Changing a nanobody one residue at a time against a Methanobrevibacter protein

The target was a DUF4325 domain-containing protein from Methanobrevibacter, possibly a single domain of it.

Target sequence: MKVKEIKIEKEIYKKLGMRESAESFFKNLDNDVPTIIIDFDNVEFMSRSFAQEYIYQKTQRKNKIEETNMSKFVKSMYDVVCNDYKKHLTNL

Starting nanobody, numbered sequentially rather than by an antibody scheme: QVQLVESGGGSVQAGGSLRLSCAASGSIRRFNVMAWFRQAPGKGREGVAVIGDSTKYADAVKGRFTISQDNAKNTLYLQMNSLKPEDTAMYYCAATAPNLPVPVTFNPGDYAYWGQGTQVTVSS

Modelled complex:
């Protein structure tokens, strides 16, 4: 089974600012491979709203999604939003 | 959409063994953390074994129970050896939200999906 790698900067832009861009990115993402690696190389920025939609979309996937090459600043936003998402789930 | 279905429960004499299975819909690899919980009559759910970036066991089951996954079959297992009457409970399979990077945890509130449970009864 094939692992698919996708450079998100090439699919969207080096600055990930819009919720709708995250939604569109996942809409076009392959469902037929067991693992997709999303490569954040050359991504300079990720807004809170993009990160919120990105993480929401990940939790709806039937396949494994892995990230690589996040910069420190992008990872910081990602982690904040992951933690916020986790808190909302645990307050069922 | 996530569905978890447990099987393999039953009645066994003390000292015996059982293997529980939890069949997952879709790829089991998408779950960063999965777990077995149990609930005895009149008690709350308690964590038994957790698998993720590491593996953790409740003290009461260490050395007797083993959690494992088979990614090809999309199945989580709990091998239960040297069973004791106090292991009698309904056993539940649980998973965190797909692709959410969380640490292993015994907090049931951290799990988004649960199976219906399989009964394990251990007679003295």
């Amino acid at each position: 089974m094939k692992v698919k790698e996708i450079k998100i900067e090439k699919e969207i832009y080096k600055k990930l600012g819009m919720r709708e861009s995250a939604e569109s990115f996942f809409k076009n993402l392959d469902n037929d491979v067991p693992t997709i690696i999303i490569d954040f190389d050359n991504v300079e920025f990720m807004s809170r709203s993009f990160a919120q939609e990105y993480i929401y979309q990940k939790t709806q996937r039937k396949n494994k999604i892995e990230e690589t090459n996040m910069s420190k600043f992008v990872k910081s936003m990602y982690d904040v939003v992951c933690n916020d998402y986790k808190k909302h789930l645990t307050n069922l | 959409q996530v569905q978890l279905v447990e099987s393999g429960g039953g009645s066994v004499q003390a000292g015996g063994s059982l293997r529980l299975s939890c069949a997952a819909s879709g790829s089991i690899r998408r779950f960063n953390v999965m777990a077995w919980f149990r609930q005895a009559p009149g008690k709350g759910r308690e964590g038994v074994a957790v698998i993720g970036d590491s593996t953790k066991y409740a003290d009461a089951v260490k050395g007797r129970f083993t959690i494992s996954q088979d990614n090809a079959k999309n199945t989580l297992y709990l091998q239960m050896n040297s069973l004791k009457p106090e292991d009698t409970a309904m056993y539940y399979c649980a998973a965190t939200a797909p692709n959410l990077p969380v640490p292993v945890t015994f907090n049931p509130g951290d799990y988004a999906y649960w199976g219906q449970g399989t009964q394990v009864t251990v007679s003295s």

All structures and effects on binding described here were predicted by computer, not measured.

The first variant carried S27Y, in the binder's CDR1 loop, and it outperformed the starting design in silico. Serine had only grazed target K62. Tyrosine donated a hydrogen bond to the backbone of target D32 and packed against V33, P34 and N63, while its main chain hydrogen-bonded to that of K62. Binder R30 also gained contacts with target K62 and N63. A long ring tipped with a hydroxyl seemed well suited to bridging these two target loops, and the variant became the working design.

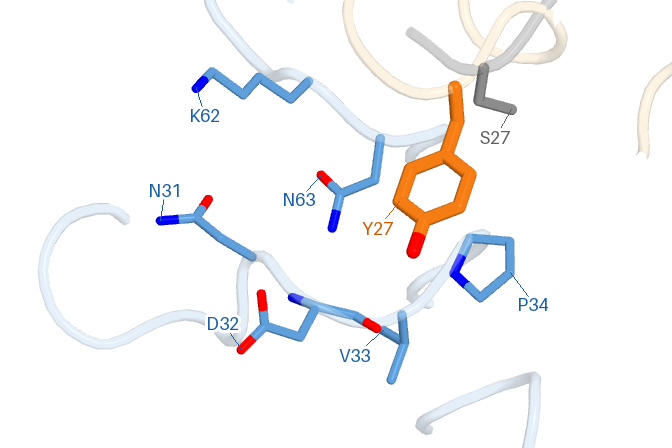
S27Y near target N31 to P34, K62 and N63, with the old side chain gray, the new one orange and target residues blue. Only one of the repeated predictions is pictured each time, with dashes for its possible hydrogen bonds; the text counts only contacts that most of the models share.

With Y27F at the same position, the nanobody was far less likely to bind, by the model. Phenylalanine lacks only the hydroxyl, yet it lost all of tyrosine's interactions and merely rested against target K62. Binder P98 also came off target T59. The hydroxyl's bond to the target backbone had probably held the ring in place. Y27 stayed.

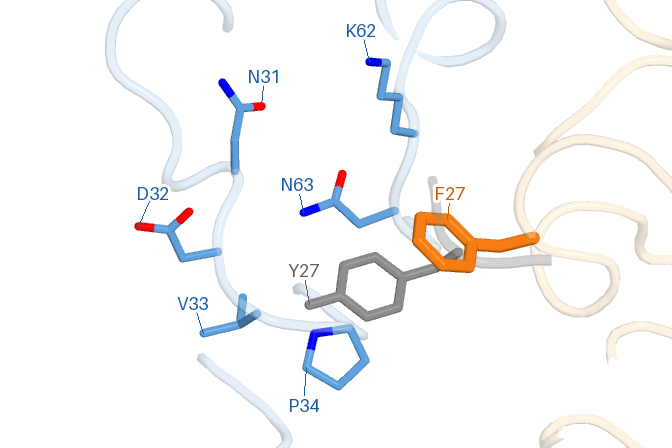
Y27F beside target residues N31 to P34, K62 and N63.

R30N, also in CDR1, underperformed severely in silico. Arginine had hydrogen-bonded to the backbone of target R61 and K62 and packed against K62 and N63, whereas the variant could not be placed reliably on the target. Asparagine is polar too, but was perhaps too short to reach those backbone groups. R30 was retained.

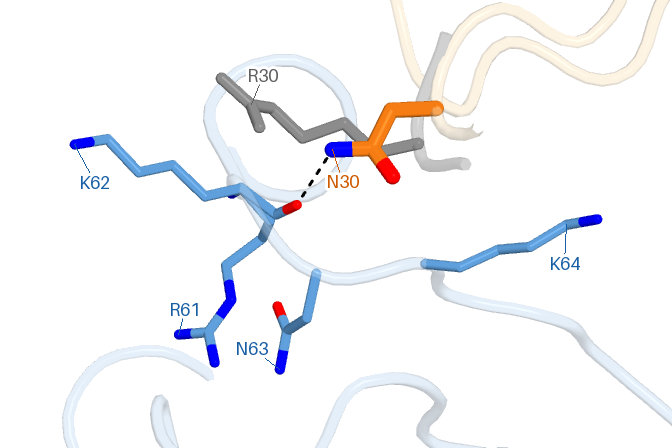
R30N with the target stretch from R61 to K64.

In CDR3, A97V made the nanobody more likely to bind, by the model. Alanine had touched only target T59, and valine reached L89 as well. The added hydrophobic contact with this helical surface apparently outweighed the loss of binder R30's hydrogen bond to target K62 and of binder P98's packing on T59. V97 joined Y27 in the working design.

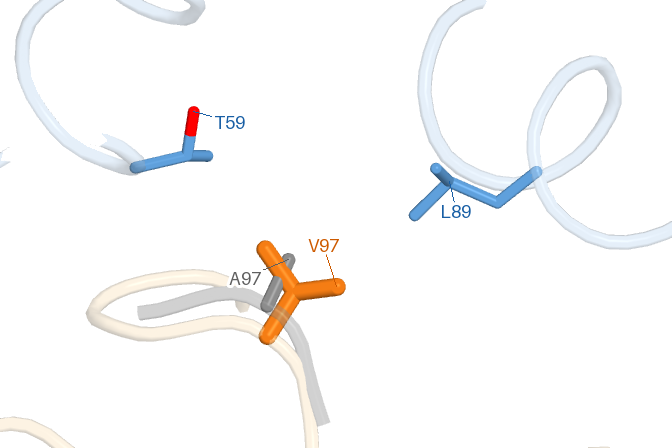
A97V next to target T59 and L89.

The neighboring change P98Y left the nanobody much less likely to bind, by the model. Proline had made only glancing contact with target K58, T59 and R61, but with tyrosine no dependable complex emerged. Such light contacts did not explain the loss. Proline may have set the shape of CDR3, or there may have been no room for an aromatic ring. The change was dropped.

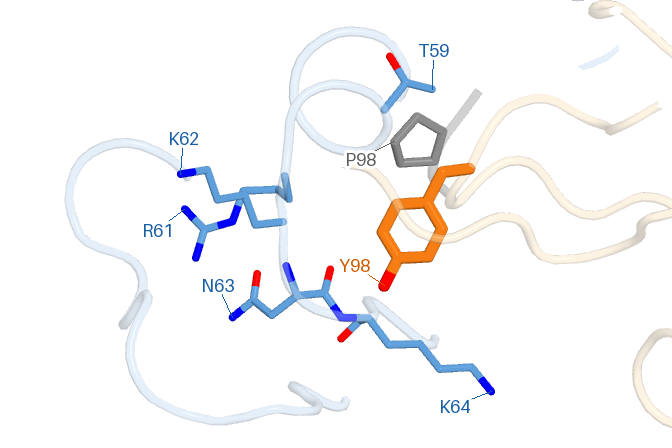
P98Y among target T59 and R61 to K64.

Y27R, back in CDR1, underperformed the working design by a wide margin in silico. Arginine only skimmed the target residues that tyrosine had engaged, and the hydrogen bonds to D32 and K62 disappeared. Binder R30 lost its hold on target R61 and N63, and a new contact between binder L100 and target C82 did not compensate. A flexible, charged chain seemed a poor substitute for a ring lying against valine and proline. Tyrosine was kept.

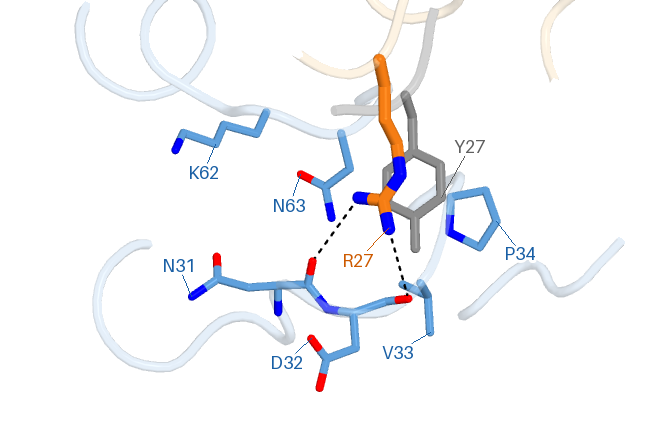
Y27R alongside target N31 to P34, K62 and N63.

The reversion Y27S was less likely to bind than the working design, by the model. Serine preserved the main-chain hydrogen bond with target K62 but did not reach D32, V33 or P34, and both it and binder R30 were out of contact with target N63. Tyrosine's advantage therefore held with V97 present, and it remained.

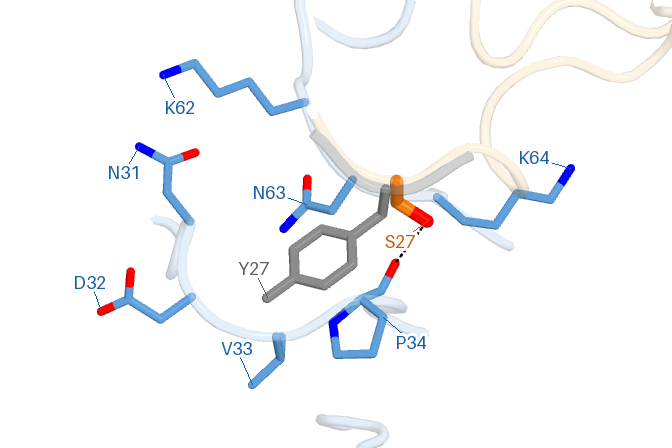
Y27S with target N31 to P34 and K62 to K64.

P101R, in CDR3, underperformed heavily in silico. Proline had packed against target C82, with its backbone accepting a hydrogen bond from K86, and the arginine variant had no convincing binding arrangement. The change removed a constraint on the loop and introduced a positive charge near a target lysine, either of which could have been responsible. It was not adopted.

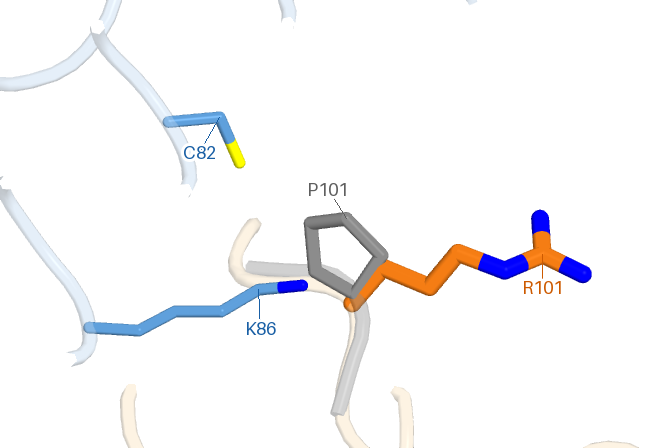
P101R near target C82 and K86, with the variant overlaid on the earlier design's pose.

By the model, the CDR1 change R30T made binding far less likely. Threonine still packed against target K62 and N63 but lacked the hydrogen bond to the R61 backbone. Elsewhere, binder Y27 lost its contact with target P34 and its main-chain bond with K62, and binder N99 no longer packed on target K64. Arginine, which was kept, appeared to steady its neighbors as well as make its own contacts.

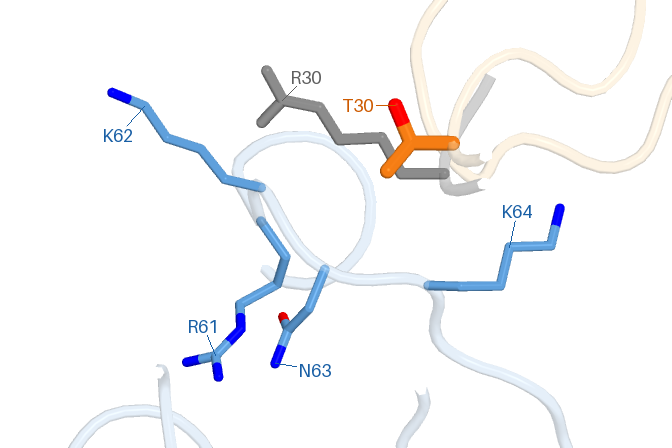
R30T beside target R61, K62, N63 and K64.

The variant with N99Y in CDR3 underperformed drastically in silico. Asparagine had hydrogen-bonded to the backbone of target K58, N63 and I65 while packing against K58, K64 and I65. With tyrosine, the position of the nanobody became uncertain. A small amide can both donate and accept hydrogen bonds at close quarters, which a bulky ring with a distant hydroxyl presumably could not reproduce here. N99 stayed.

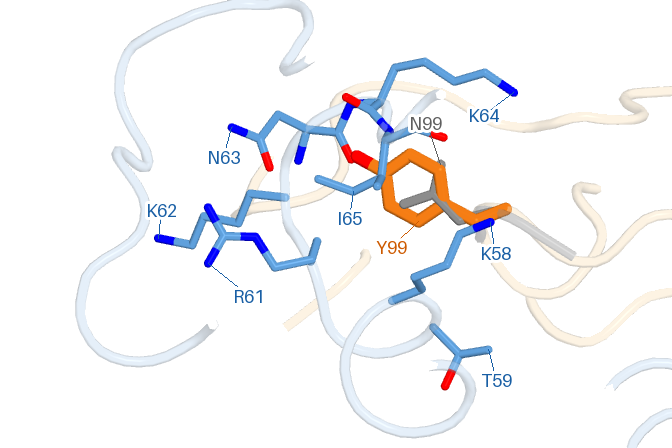
N99Y, superimposed on the earlier design's pose, with target K58, T59 and R61 to I65.

R30Y gave a nanobody that was much less likely to bind, by the model. The ring packed against target K62, N63 and K64, and binder L100 gained contact with target T59. As with threonine, however, the hydrogen bond to target R61 was missing, as was binder Y27's main-chain bond with K62. Extra packing evidently could not replace arginine's long hydrogen-bonding reach, and the change was discarded.

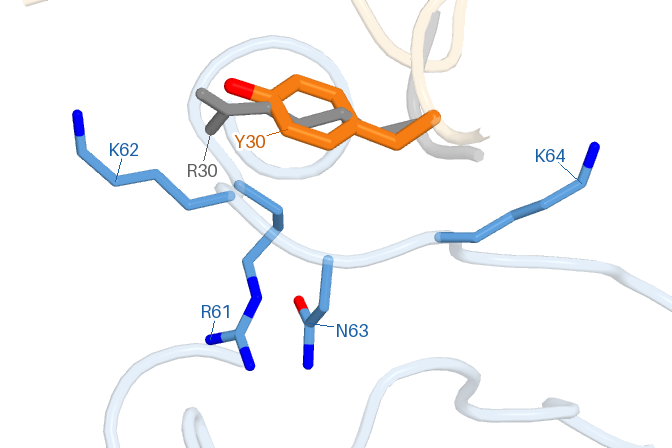
R30Y against the target segment R61 to K64.

In silico, P101Y greatly underperformed the working design. Proline's contacts with target C82 and K86 gave way to a complex that could not be modelled with confidence. Because uncharged tyrosine fared as poorly as arginine, charge alone was an unlikely explanation. The position more probably needed proline's compactness or rigidity, and P101 was retained.

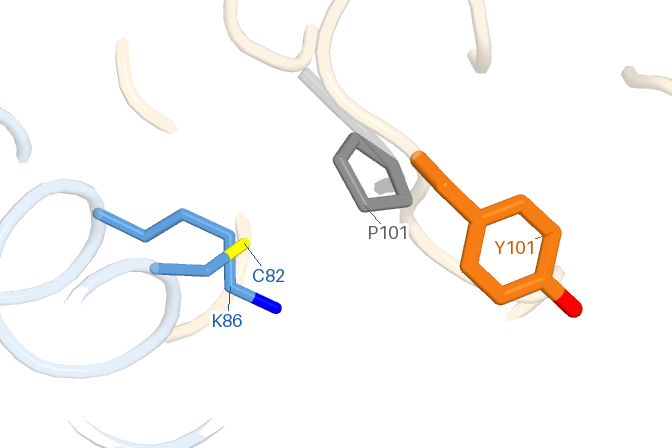
P101Y next to target C82 and K86.

V97Y, in CDR3, was about as likely to bind as the working design, by the model. Tyrosine packed against target T59 and L89 just as valine had, and binder R29 and P98 picked up contacts with target P34 and T59, respectively. The site thus accepted a large side chain, but reaching L89 seemed to be what counted, and valine already did that. V97 remained.

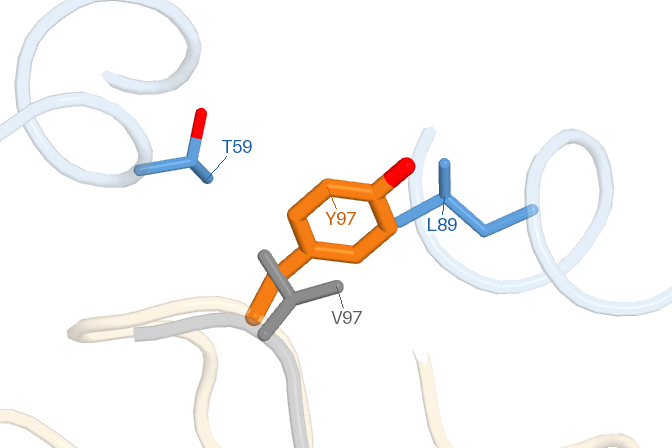
V97Y with target residues T59 and L89.

With N99F, the nanobody underperformed very badly in silico. No trustworthy placement on the target was found. Phenylalanine has no side-chain donor or acceptor, so it could not take over asparagine's hydrogen bonds to the backbone of target K58, N63 and I65, and its bulk may have added to the problem. The working design was unchanged.

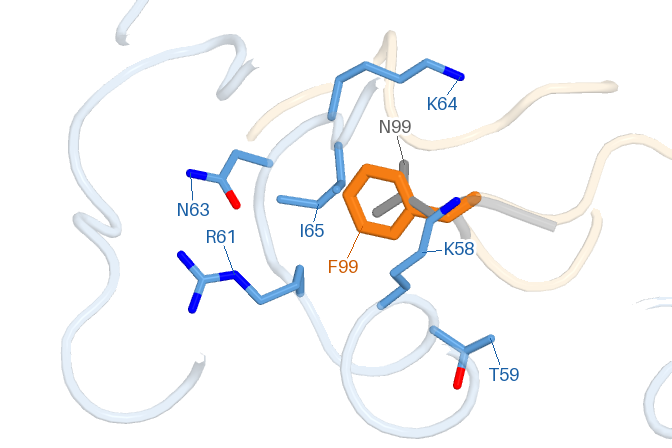
N99F near target K58, T59, R61 and N63 to I65, with the variant laid onto the earlier design's pose.

The adjacent change L100P made binding less likely, by the model. Leucine had packed against Y85 and K86 on a target helix, whereas proline made no lasting contact with the target. Binder P98 regained target T59, but that did not make up the difference. The loss of leucine's hydrophobic reach was the simplest explanation, although proline might also have bent the loop. L100 was kept.

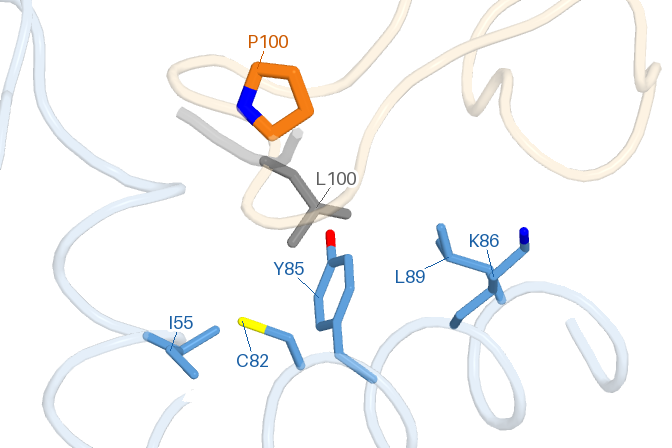
L100P facing target I55, C82, Y85, K86 and L89.

Y27Q, in CDR1, underperformed in silico. Glutamine kept the packing on target P34 and N63 and the main-chain bond with K62, but missed V33 and the hydrogen bond to D32. Binder R29 gained a backbone hydrogen bond to target K64, while binder R30 lost contact with N63. Notably, glutamine and serine both preserved the K62 bond and cost less than phenylalanine and arginine, which did not. Only tyrosine combined it with the bond to D32, and Y27 stayed.

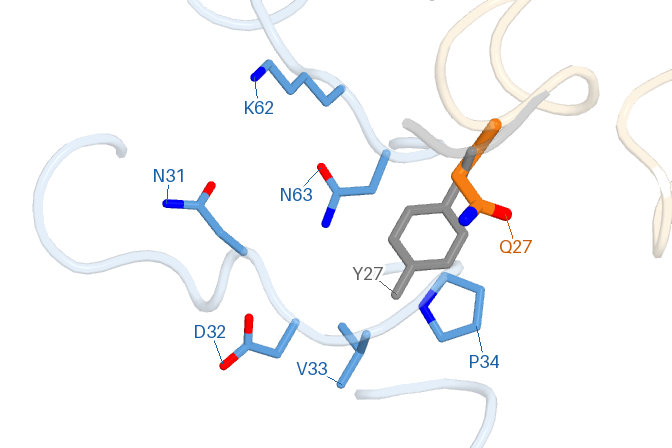
Y27Q near target N31 to P34, K62 and N63.

The CDR3 change V102S outperformed the working design in silico. Valine had only brushed target K86, and serine made no persistent target contact, but binder P98 and L100 both now packed against target T59. The benefit therefore looked indirect. Replacing a little-used, branched hydrophobic side chain with a small polar one may have let the loop settle closer to the target. S102 was carried forward.

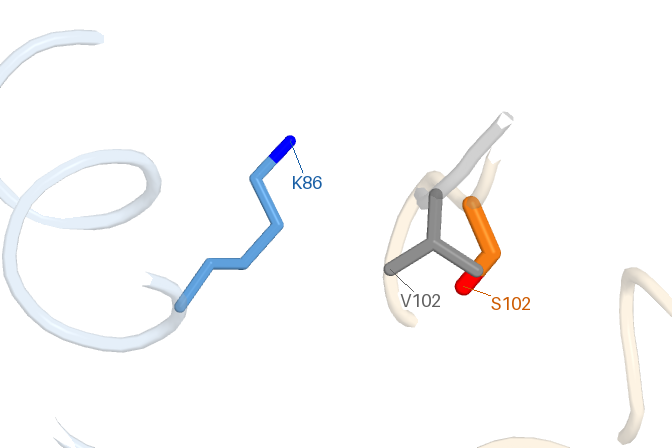
V102S beside target K86.

N99M was far less likely to bind than the new working design, by the model. Like the aromatic replacements, it yielded no reliable complex. Methionine is flexible and slimmer than a ring, so the result suggested that the common problem was the loss of asparagine's compact amide and its bonds to the backbone of target K58, N63 and I65. Asparagine was retained.

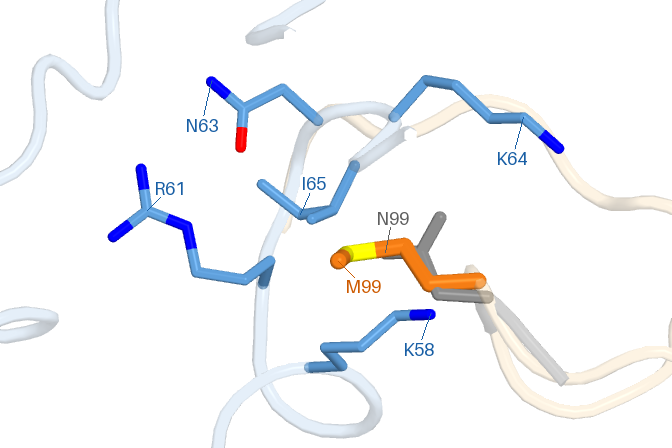
N99M overlaid on the earlier design's pose, with target K58, R61 and N63 to I65.

With R29Q in CDR1, the nanobody was more likely to bind, by the model. Arginine had hydrogen-bonded to target T35 and packed against K64, and glutamine kept only the packing, so the contacts did not account for the gain. Removing a positive charge beside the target's lysine may have eased repulsion. The change entered the working design.

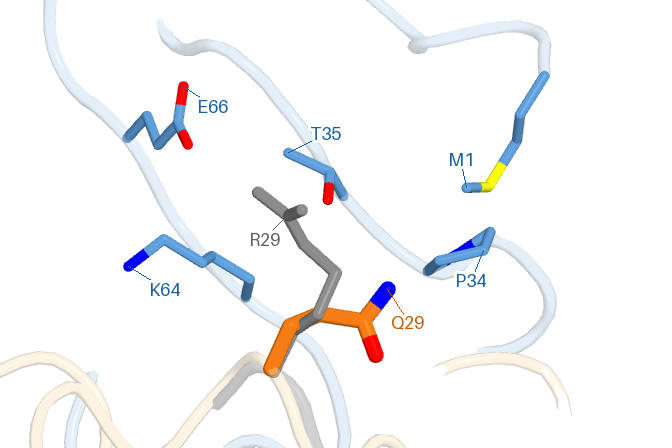
R29Q among target M1, P34, T35, K64 and E66.

This variant, combining S27Y, R29Q, A97V and V102S, was the best overall. It far outperformed the starting nanobody in silico, and its interface was predicted with confidence.

Final sequence: QVQLVESGGGSVQAGGSLRLSCAASGYIQRFNVMAWFRQAPGKGREGVAVIGDSTKYADAVKGRFTISQDNAKNTLYLQMNSLKPEDTAMYYCAATVPNLPSPVTFNPGDYAYWGQGTQVTVSS

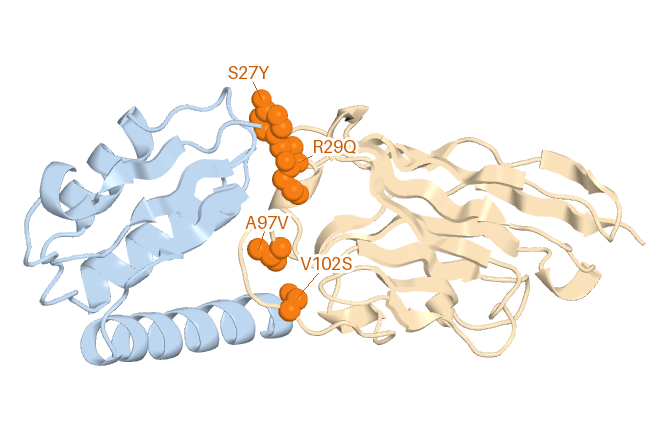
The whole final complex, with the target pale blue, the binder pale orange and side chains that differ from the start shown as orange spheres.

The predictions favored a binder that hydrogen-bonded to the target's backbone in and around its loops. Tyrosine at binder position 27 reached target D32 while covering V33 and P34, arginine at 30 reached target R61, and asparagine at 99 engaged target K58, N63 and I65. Every replacement tried for these residues did worse, even when it added packing. Against the target's helices, the predictions favored hydrophobic contact from binder position 97, where valine was enough to reach target L89, and from leucine at 100, with the prolines at 98 and 101 left in place.

At the margins, neutral glutamine was preferred to arginine at binder position 29, and small, polar serine to valine at 102. The changes to avoid, by the model, were those that gave up the hydrogen-bonding side chains at 27, 30 and 99, put bulky residues in place of the prolines at 98 and 101, or exchanged the leucine at 100 for proline.